# Sequential substitution of a nanobody against a DUF771 domain-containing protein

The target is a DUF771 domain-containing protein from *Ligilactobacillus*, and the binder is a nanobody.

Target sequence: MSPIEITVDQKYVENLVNSRIDDLLNQDLLGITWSLDEFRKKCCGNKSRAWVALYIFSRFNDEITGPDGWLIRANARGQQNIIFAKAAKEWMEENRQRIDWRAKLPR

Starting nanobody sequence: QVQLVESGGGLVQAGGSLRLSCAASGSNLSNYAIGWYRQAPGKQRELVAAILDDGSAFYADSVKGRFTLSRDNAKNTVYLQMNSLKPEDTAVYYCNVYSKDDYWGQGTQVTVSS

This is the structural model for those sequences.
Amino acid sequence: MSPIEITVDQKYVENLVNSRIDDLLNQDLLGITWSLDEFRKKCCGNKSRAWVALYIFSRFNDEITGPDGWLIRANARGQQNIIFAKAAKEWMEENRQRIDWRAKLPR
Amino acid sequence: QVQLVESGGGLVQAGGSLRLSCAASGSNLSNYAIGWYRQAPGKQRELVAAILDDGSAFYADSVKGRFTLSRDNAKNTVYLQMNSLKPEDTAVYYCNVYSKDDYWGQGTQVTVSS
Repeated sequence: MSPIEITVDQKYVENLVNSRIDDLLNQDLLGITWSLDEFRKKCCGNKSRAWVALYIFSRFNDEITGPDGWLIRANARGQQNIIFAKAAKEWMEENRQRIDWRAKLPR
Repeated sequence: QVQLVESGGGLVQAGGSLRLSCAASGSNLSNYAIGWYRQAPGKQRELVAAILDDGSAFYADSVKGRFTLSRDNAKNTVYLQMNSLKPEDTAVYYCNVYSKDDYWGQGTQVTVSS
């Protein structure tokens, strides 16, 4: 009598692992804030601080600083921008088509 | 909604100075890049100077060294100090808030006589 053989579906295991990886990545951003430099590296292809301030922060200020926004602007000397990482990443994913990635700084 | 009012224009002799102001209501200018543009009769509007939220400024080559852009966040106002004025600087000067909604003032006339 042959022993019972149990076969694991590799695609099922891959899907389970990928789902867990996605959960862990989202959990890593819960409660996390970024500096401007972190945001530039994570979401902006390391575009300069001036470029991000002009073509993202100034252009979309009303959308991203409101009650449901993800950016708290520095508005006094010594303050830094505070970016809510999860919301910023989600906004960038949804809105990257609205950003003029080829725009150059004045001059 | 941002409302912008330019002031400080007028008639001045070549070599003179003027200080333009752009005062805003309805929003905090410190959150925006602010530009000054000018338009002479029969010419296209051109960027003269811009100031970012961190106070760094950019100038057109034609005004570099003569014009200085600054902001006073307590008064919600941006200033363009124009020195060593030339007849070529004659134009209507406009303040602009760079936003997807594209806010402009109504303009202030600067006339430089020779």

All structures and binding outcomes described here are the output of a structure prediction model; none has been measured. Residues are numbered sequentially along each chain.

## Step 1: p.Asn31Leu

The starting design serves as the current lead. Asn31, in the first complementarity-determining region (CDR1), packs against target Asn61 and Arg73, and its backbone hydrogen-bonds to Arg73. The substitution is leucine.

The predicted outcome of p.Asn31Leu for engagement of the target is a large loss, and the lead is retained. The model no longer places the variant with confidence, so its contacts cannot be read. Leucine is bulkier and greasy, perhaps a poor neighbour for a polar and a charged residue.

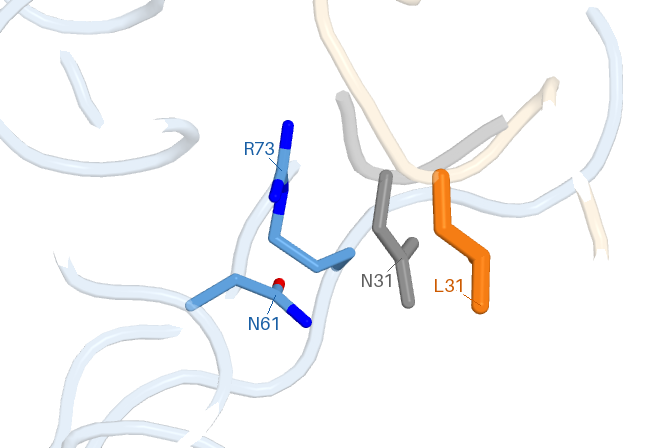
Close-up of p.Asn31Leu, with the old side chain in gray, the new one in orange and target residues Asn61 and Arg73 in blue. Dashes in these pictures mark polar contacts in a single prediction; the text counts only contacts that most of the models share.

## Step 2: p.Tyr32His

Tyr32, the next CDR1 residue, packs on target Ser58 and Asn61 and hydrogen-bonds to Asp62. Histidine takes its place.

p.Tyr32His: predicted to be a much worse binder. The lead stands, and the variant's placement is too uncertain to yield contacts. Histidine's smaller ring may not supply both the packing and the hydrogen bond that tyrosine provides.

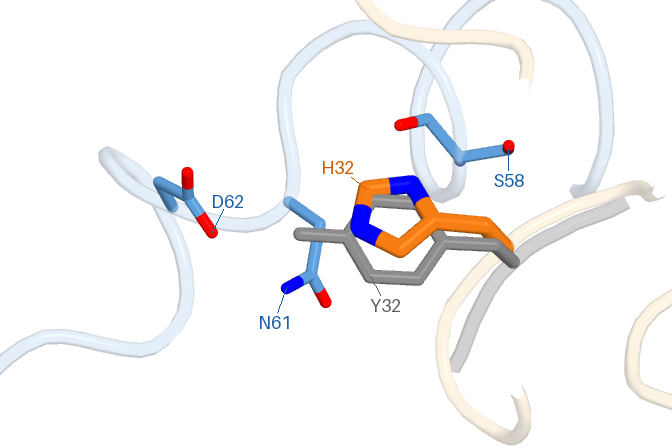
Close-up of p.Tyr32His, with target residues Ser58, Asn61 and Asp62.

## Step 3: p.Asn31Ile and p.Ser99Asn

Asn31 is substituted again, now by isoleucine, alongside p.Ser99Asn in CDR3. Ser99 makes only glancing contact with target Ser58 and Arg59.

Relative to the current lead, the pair is predicted to make the interaction with the target much weaker, and neither change is kept. No reliable binding arrangement emerges. Isoleucine resembles leucine in bulk and greasiness, so the same mismatch may apply, although the pair does not show which change matters.

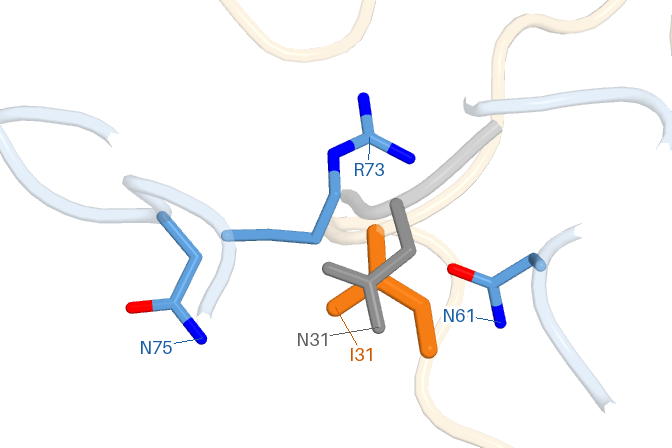
Close-up of p.Asn31Ile, with target residues Asn61, Arg73 and Asn75.

## Step 4: p.Asn31Gln, p.Ala33Val, p.Phe58Leu and p.Ser99Glu

Four positions change together. Asn31 and Ser99 have the contacts already described. Ala33, in CDR1, offers a backbone hydrogen bond to target Ser58, and Phe58, in CDR2, packs on target Pro106 and Arg107.

The quadruple variant is predicted to be a far weaker binder than the current lead, which carries on unchanged. Its pose is unreliable, and the loss cannot be assigned to one residue. One possible contributor is p.Phe58Leu, which removes an aromatic ring from beside Pro106 and Arg107.

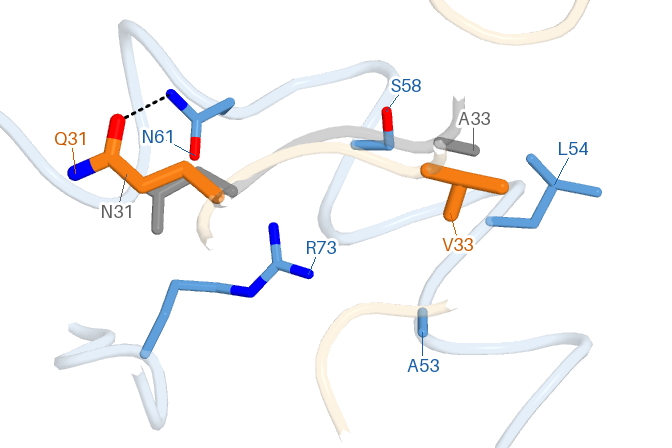
Close-up of p.Asn31Gln and p.Ala33Val, with target residues Ala53, Leu54, Ser58, Asn61 and Arg73.

## Step 5: p.Asn31Trp, p.Tyr32Glu, p.Ala33Ser and p.Ser99Leu

This step rewrites three consecutive CDR1 residues and Ser99. In the lead, Asn31 meets Asn61 and Arg73, Tyr32 meets Ser58, Asn61 and Asp62, Ala33 holds Ser58 through its backbone, and Ser99 lies at the margin of the contact.

As far as binding the target goes, this combination is predicted to be strongly detrimental, and the lead does not move. The model finds no trustworthy placement. Glutamate at position 32 would bring negative charge towards target Asp62, a plausible but unisolated source of repulsion.

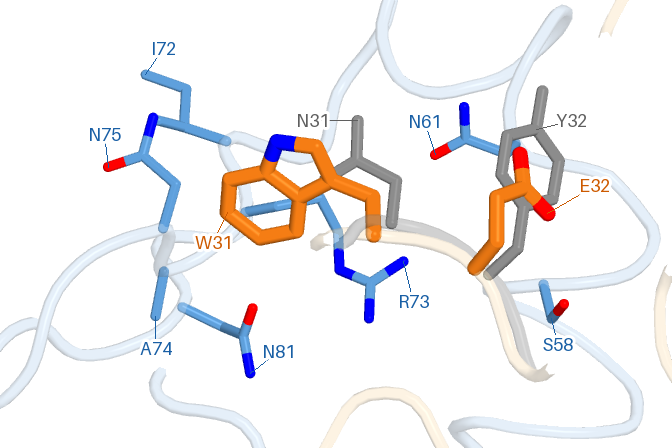
Close-up of p.Asn31Trp and p.Tyr32Glu, laid onto the earlier design's pose, with target residues including Ser58, Asn61, Arg73 and Ala74.

## Step 6: p.Lys100Asp

Lys100, in CDR3, packs on target Arg59 and Glu63, forms a salt bridge with Glu63, and shares a backbone-to-backbone hydrogen bond with Arg59. Aspartate replaces it.

Summed up in a word, the predicted effect of p.Lys100Asp is worse, and by a wide margin. The lead keeps its lysine. The new contacts are unresolved, but the charge reversal would replace attraction to Glu63 with repulsion, which probably contributes.

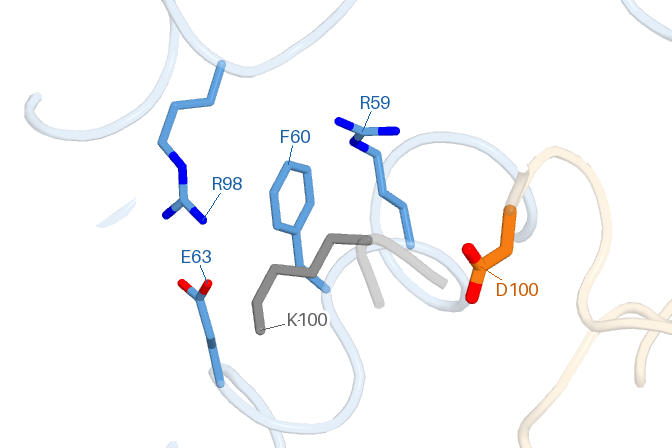
Close-up of p.Lys100Asp, laid onto the earlier design's pose, with target residues Arg59, Phe60, Glu63 and Arg98.

## Step 7: p.Ser30Asp, p.Tyr32Ala, p.Phe58Tyr and p.Tyr98Trp

Ser30, in CDR1, just grazes target Asn75. Tyr32 and Phe58 have the roles given above. Tyr98, in CDR3, packs on target Leu54, Tyr55 and Arg59, with a backbone hydrogen bond to Ser58.

The predicted outcome of these four substitutions for engagement of the target is a large loss, so none is adopted. The interface cannot be modelled reliably. Alanine at position 32 has neither the ring nor the polar group of tyrosine, a likely cost, though three other changes accompany it.

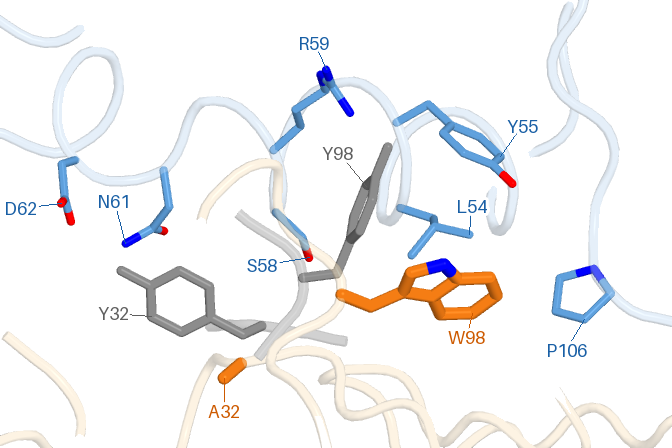
Close-up of p.Tyr98Trp and p.Tyr32Ala, with target residues including Leu54, Tyr55, Ser58, Asn61 and Asp62.

## Step 8: p.Leu52Val and p.Tyr98Ile

Leu52, in CDR2, packs on target Ala50 and Leu54, a greasy patch of helix. It becomes valine while Tyr98 becomes isoleucine.

p.Leu52Val with p.Tyr98Ile: predicted to be a much worse binder, leaving the lead as it was. The pose is again too doubtful to interpret. Isoleucine gives up the aromatic ring that tyrosine sets against Leu54 and Tyr55, and valine is smaller than leucine; either could matter.

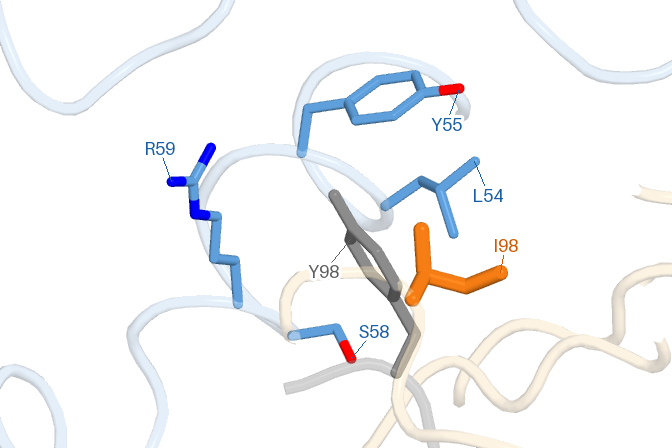
Close-up of p.Tyr98Ile, with target residues Leu54, Tyr55, Ser58 and Arg59.

## Step 9: p.Tyr98Phe and p.Lys100Pro

Two CDR3 residues change: Tyr98, packed on Leu54, Tyr55 and Arg59, and Lys100, salt-bridged to Glu63.

Relative to the current lead, the pair is predicted to make the interaction with the target weaker, and the lead remains. The variant's contacts are not dependable. Phenylalanine retains an aromatic ring, whereas proline has no charge to pair with Glu63, so the second change is the likelier cost here; the pair cannot prove it.

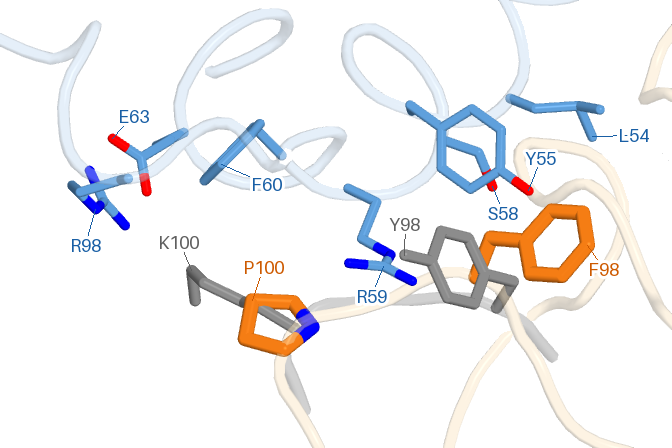
Close-up of p.Tyr98Phe and p.Lys100Pro, with target residues including Leu54, Tyr55, Ser58, Arg59 and Glu63.

## Step 10: p.Ala33Trp

Ala33 is tested alone, with tryptophan. Its listed contact is the backbone hydrogen bond to Ser58.

The p.Ala33Trp variant is predicted to be a far weaker binder than the current lead, which is unchanged. No firm pose results. A very large side chain probably does not fit where alanine sits close to the target helix.

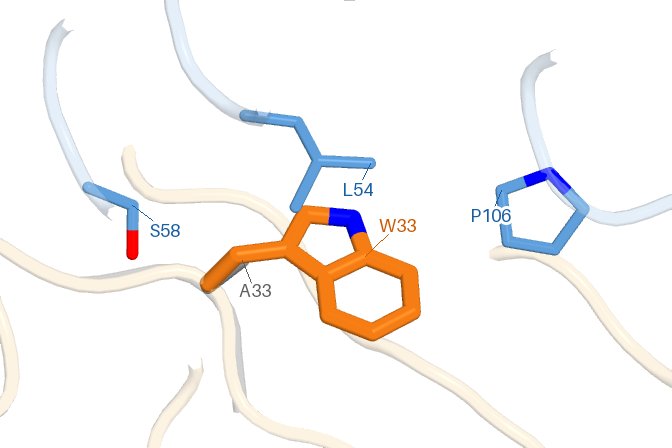
Close-up of p.Ala33Trp, with target residues Leu54, Ser58 and Pro106.

## Step 11: p.Asn31Tyr, p.Phe58Met, p.Tyr59Trp and p.Tyr103Asn

Asn31 and Phe58 change once more, joined by Tyr59 in CDR2, which lightly touches target Arg107, and Tyr103 in CDR3, which has no lasting contact.

As far as binding the target goes, the set is predicted to be detrimental, and the lead holds. This time the contacts can be read. Tyr31 preserves the packing on Asn61 and Arg73 and the backbone hydrogen bond. Met58 still packs on Pro106 but loses Arg107, Trp59 has no stable contact, and Asn103 gains none. The weaker hold on Arg107 may explain part of the loss.

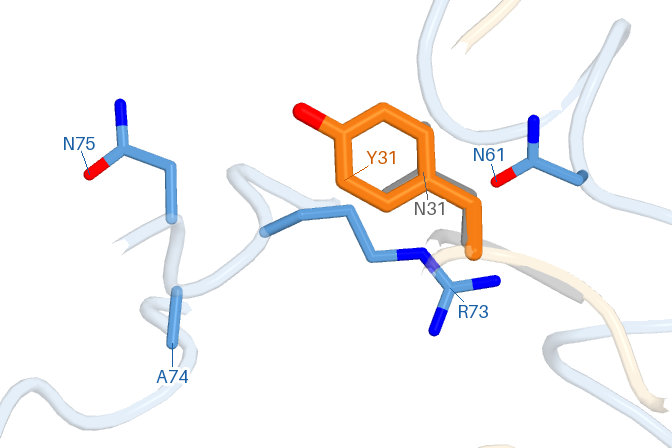
Close-up of p.Asn31Tyr, with target residues Asn61, Arg73, Ala74 and Asn75.

## Step 12: p.Asp53Tyr and p.Lys100Asp

Asp53, in CDR2, packs on target Arg73 and forms a salt bridge with it. Tyrosine replaces it, and p.Lys100Asp returns alongside.

In a word, the pair's predicted effect is worse, again by a wide margin, and the lead survives. Contacts cannot be assigned with confidence. p.Lys100Asp is predicted to be harmful alone, so this result says little about tyrosine at position 53.

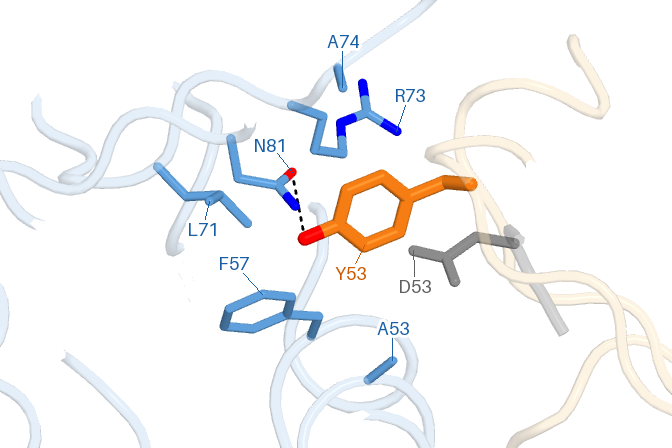
Close-up of p.Asp53Tyr, with target residues including Ala53, Phe57, Arg73 and Ala74.

## Step 13: p.Ala33Pro and p.Ser99Asn

Ala33, with its backbone hydrogen bond to Ser58, becomes proline, and the peripheral Ser99 becomes asparagine.

The predicted outcome of this pair for engagement of the target is a large loss; the lead is kept. The model cannot settle the complex. Proline stiffens the backbone, which may disturb the link to Ser58, but the contacts do not confirm this.

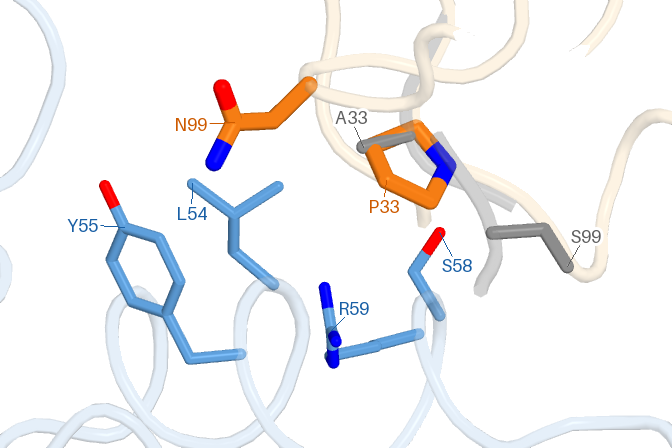
Close-up of p.Ser99Asn and p.Ala33Pro, laid onto the earlier design's pose, with target residues Leu54, Tyr55, Ser58 and Arg59.

## Step 14: p.Asn31His, p.Ala33Phe, p.Asp53Tyr and p.Asp101Lys

Asn31, Ala33 and Asp53 all change from the roles described. The fourth residue, Asp101 in CDR3, lies near target Asp62, an unfavourable pairing of like charges.

The four together: predicted to be a much worse binder, and none enters the lead. The pose is unsettled. Lysine should ease the clash of charge near Asp62, so the cause probably lies elsewhere, perhaps in bulky phenylalanine at position 33.

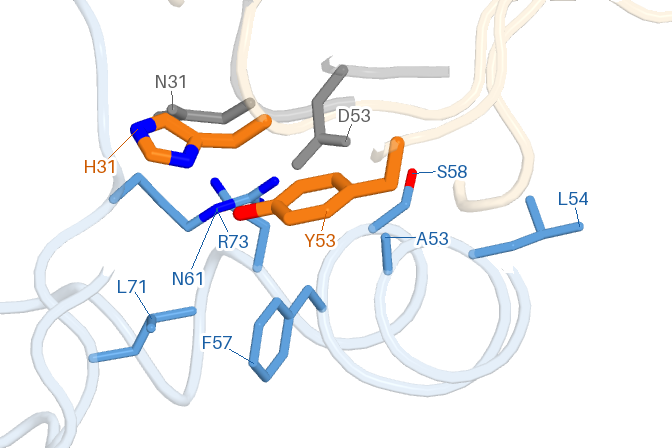
Close-up of p.Asp53Tyr and p.Asn31His, laid onto the earlier design's pose, with target residues including Ala53, Ser58, Asn61 and Arg73.

## Step 15: p.Asn31Gly

Asn31 becomes glycine, with no other change. The asparagine packs on Asn61 and Arg73 and hydrogen-bonds to Arg73 through its backbone.

Relative to the current lead, p.Asn31Gly is predicted to make the interaction with the target much stronger, and it becomes the new lead. Gly31 keeps the backbone hydrogen bond and gives up the side-chain packing. The likely reason is size: the site seems to need the backbone contact more than a side chain.

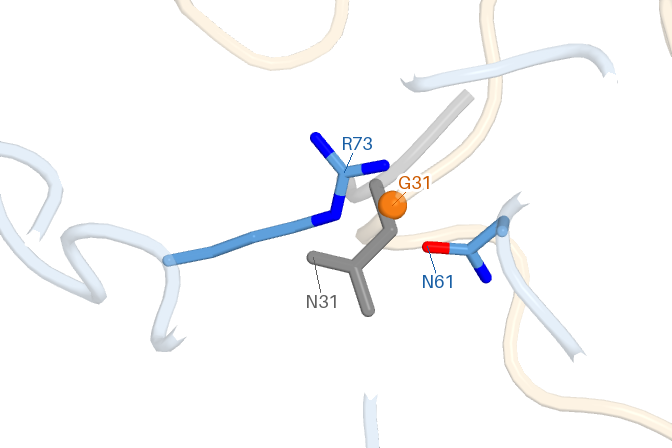
Close-up of p.Asn31Gly, with target residues Asn61 and Arg73.

## Step 16: p.Asp53Trp, p.Ser56Asp, p.Lys100Pro and p.Asp101Asn

In the glycine-bearing lead, Asp53 is salt-bridged to Arg73, Ser56 (CDR2) has no stable contact, Lys100 pairs with Asp62 and Glu63, and Asp101 sits near Asp62 with like charge. All four are replaced.

The quadruple variant is predicted to be a stronger binder than the current lead, and all four changes carry forward. The binder shifts on the target. Trp53 packs on Ala53, Phe57, Ser58, Arg73 and Asn75, and its side chain hydrogen-bonds to the backbone of Ala74. Pro100 loses the salt bridges but packs on Arg59, Asn101 sheds the like charge, and Asp56 has no stable contact yet. The broad aromatic surface of Trp53 is a plausible main contributor, though not an isolated one.

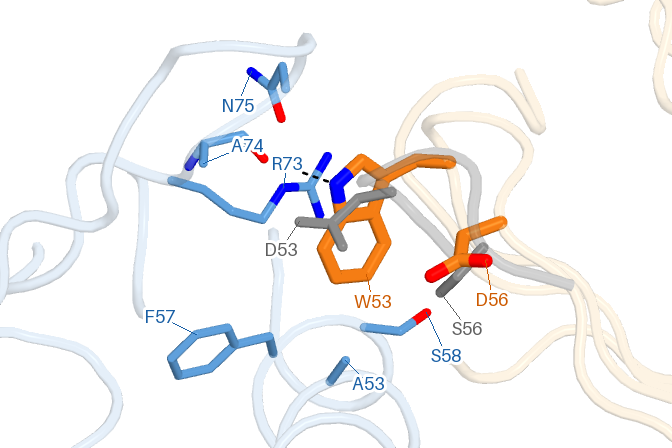
Close-up of p.Asp53Trp and p.Ser56Asp, with target residues Ala53, Phe57, Ser58, Arg73, Ala74 and Asn75.

## Step 17: p.Leu29Ile and p.Tyr98Phe

Leu29, in CDR1, does not touch the target. Tyr98 packs on Leu54 and Tyr55, with backbone hydrogen bonds to Ser58 and Arg59.

As far as binding the target goes, the pair is predicted to be beneficial, and both changes join the lead. Phe98 reproduces every one of Tyr98's contacts, Ile29 still makes none, and Tyr32 regains packing on Ser58. The ring appears to matter more than the hydroxyl, but the contacts do not fully explain the gain.

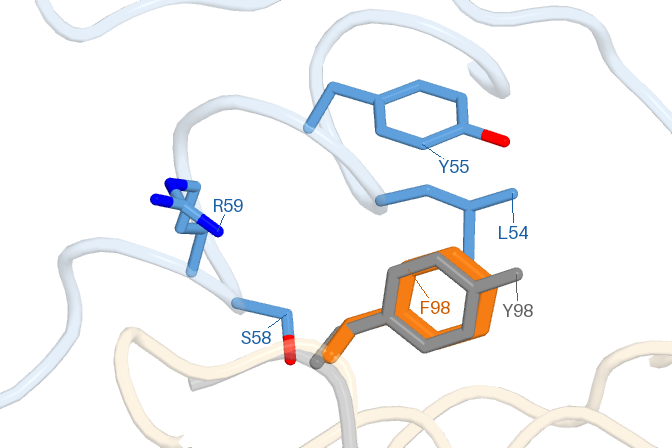
Close-up of p.Tyr98Phe, with target residues Leu54, Tyr55, Ser58 and Arg59.

## The overall best design

The design from Step 17 is the overall best, predicted to bind far better than the starting nanobody, with a confidently modelled interface.

Final nanobody sequence: QVQLVESGGGLVQAGGSLRLSCAASGSNISGYAIGWYRQAPGKQRELVAAILWDGDAFYADSVKGRFTLSRDNAKNTVYLQMNSLKPEDTAVYYCNVFSPNDYWGQGTQVTVSS

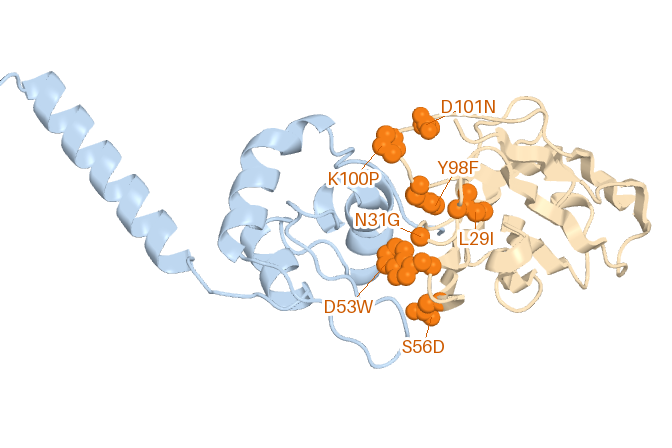
The whole final complex, with the target in pale blue, the binder in pale orange and the side chains that differ from the start as orange spheres.

## What this target wants from a binder

The predictions favor a compact CDR1. Position 31 does best as glycine, keeping its backbone bond to Arg73; every larger residue tried there accompanies a loss, and leucine does so alone. Position 32 favors tyrosine, which reaches Ser58, Asn61 and Asp62. Position 33 favors alanine: tryptophan fails alone, and the other replacements fail in combinations.

In CDR2, position 53 favors tryptophan over the Ala53 to Asn75 surface, although its benefit is not isolated and tyrosine fails in mixed sets. Leucine at 52 and phenylalanine at 58 remain the safer choices, on combined evidence only. In the final model, Asp56 also forms a salt bridge with target Arg77.

In CDR3, position 98 calls for an aromatic ring against Leu54 and Tyr55. Phenylalanine succeeds in the final background but not beside proline 100 in the original one, and tryptophan fails in company, so a ring alone is no guarantee. At position 100, aspartate is to be avoided near Glu63, while proline appears to depend on its background. Near Asp62, added negative charge is best avoided.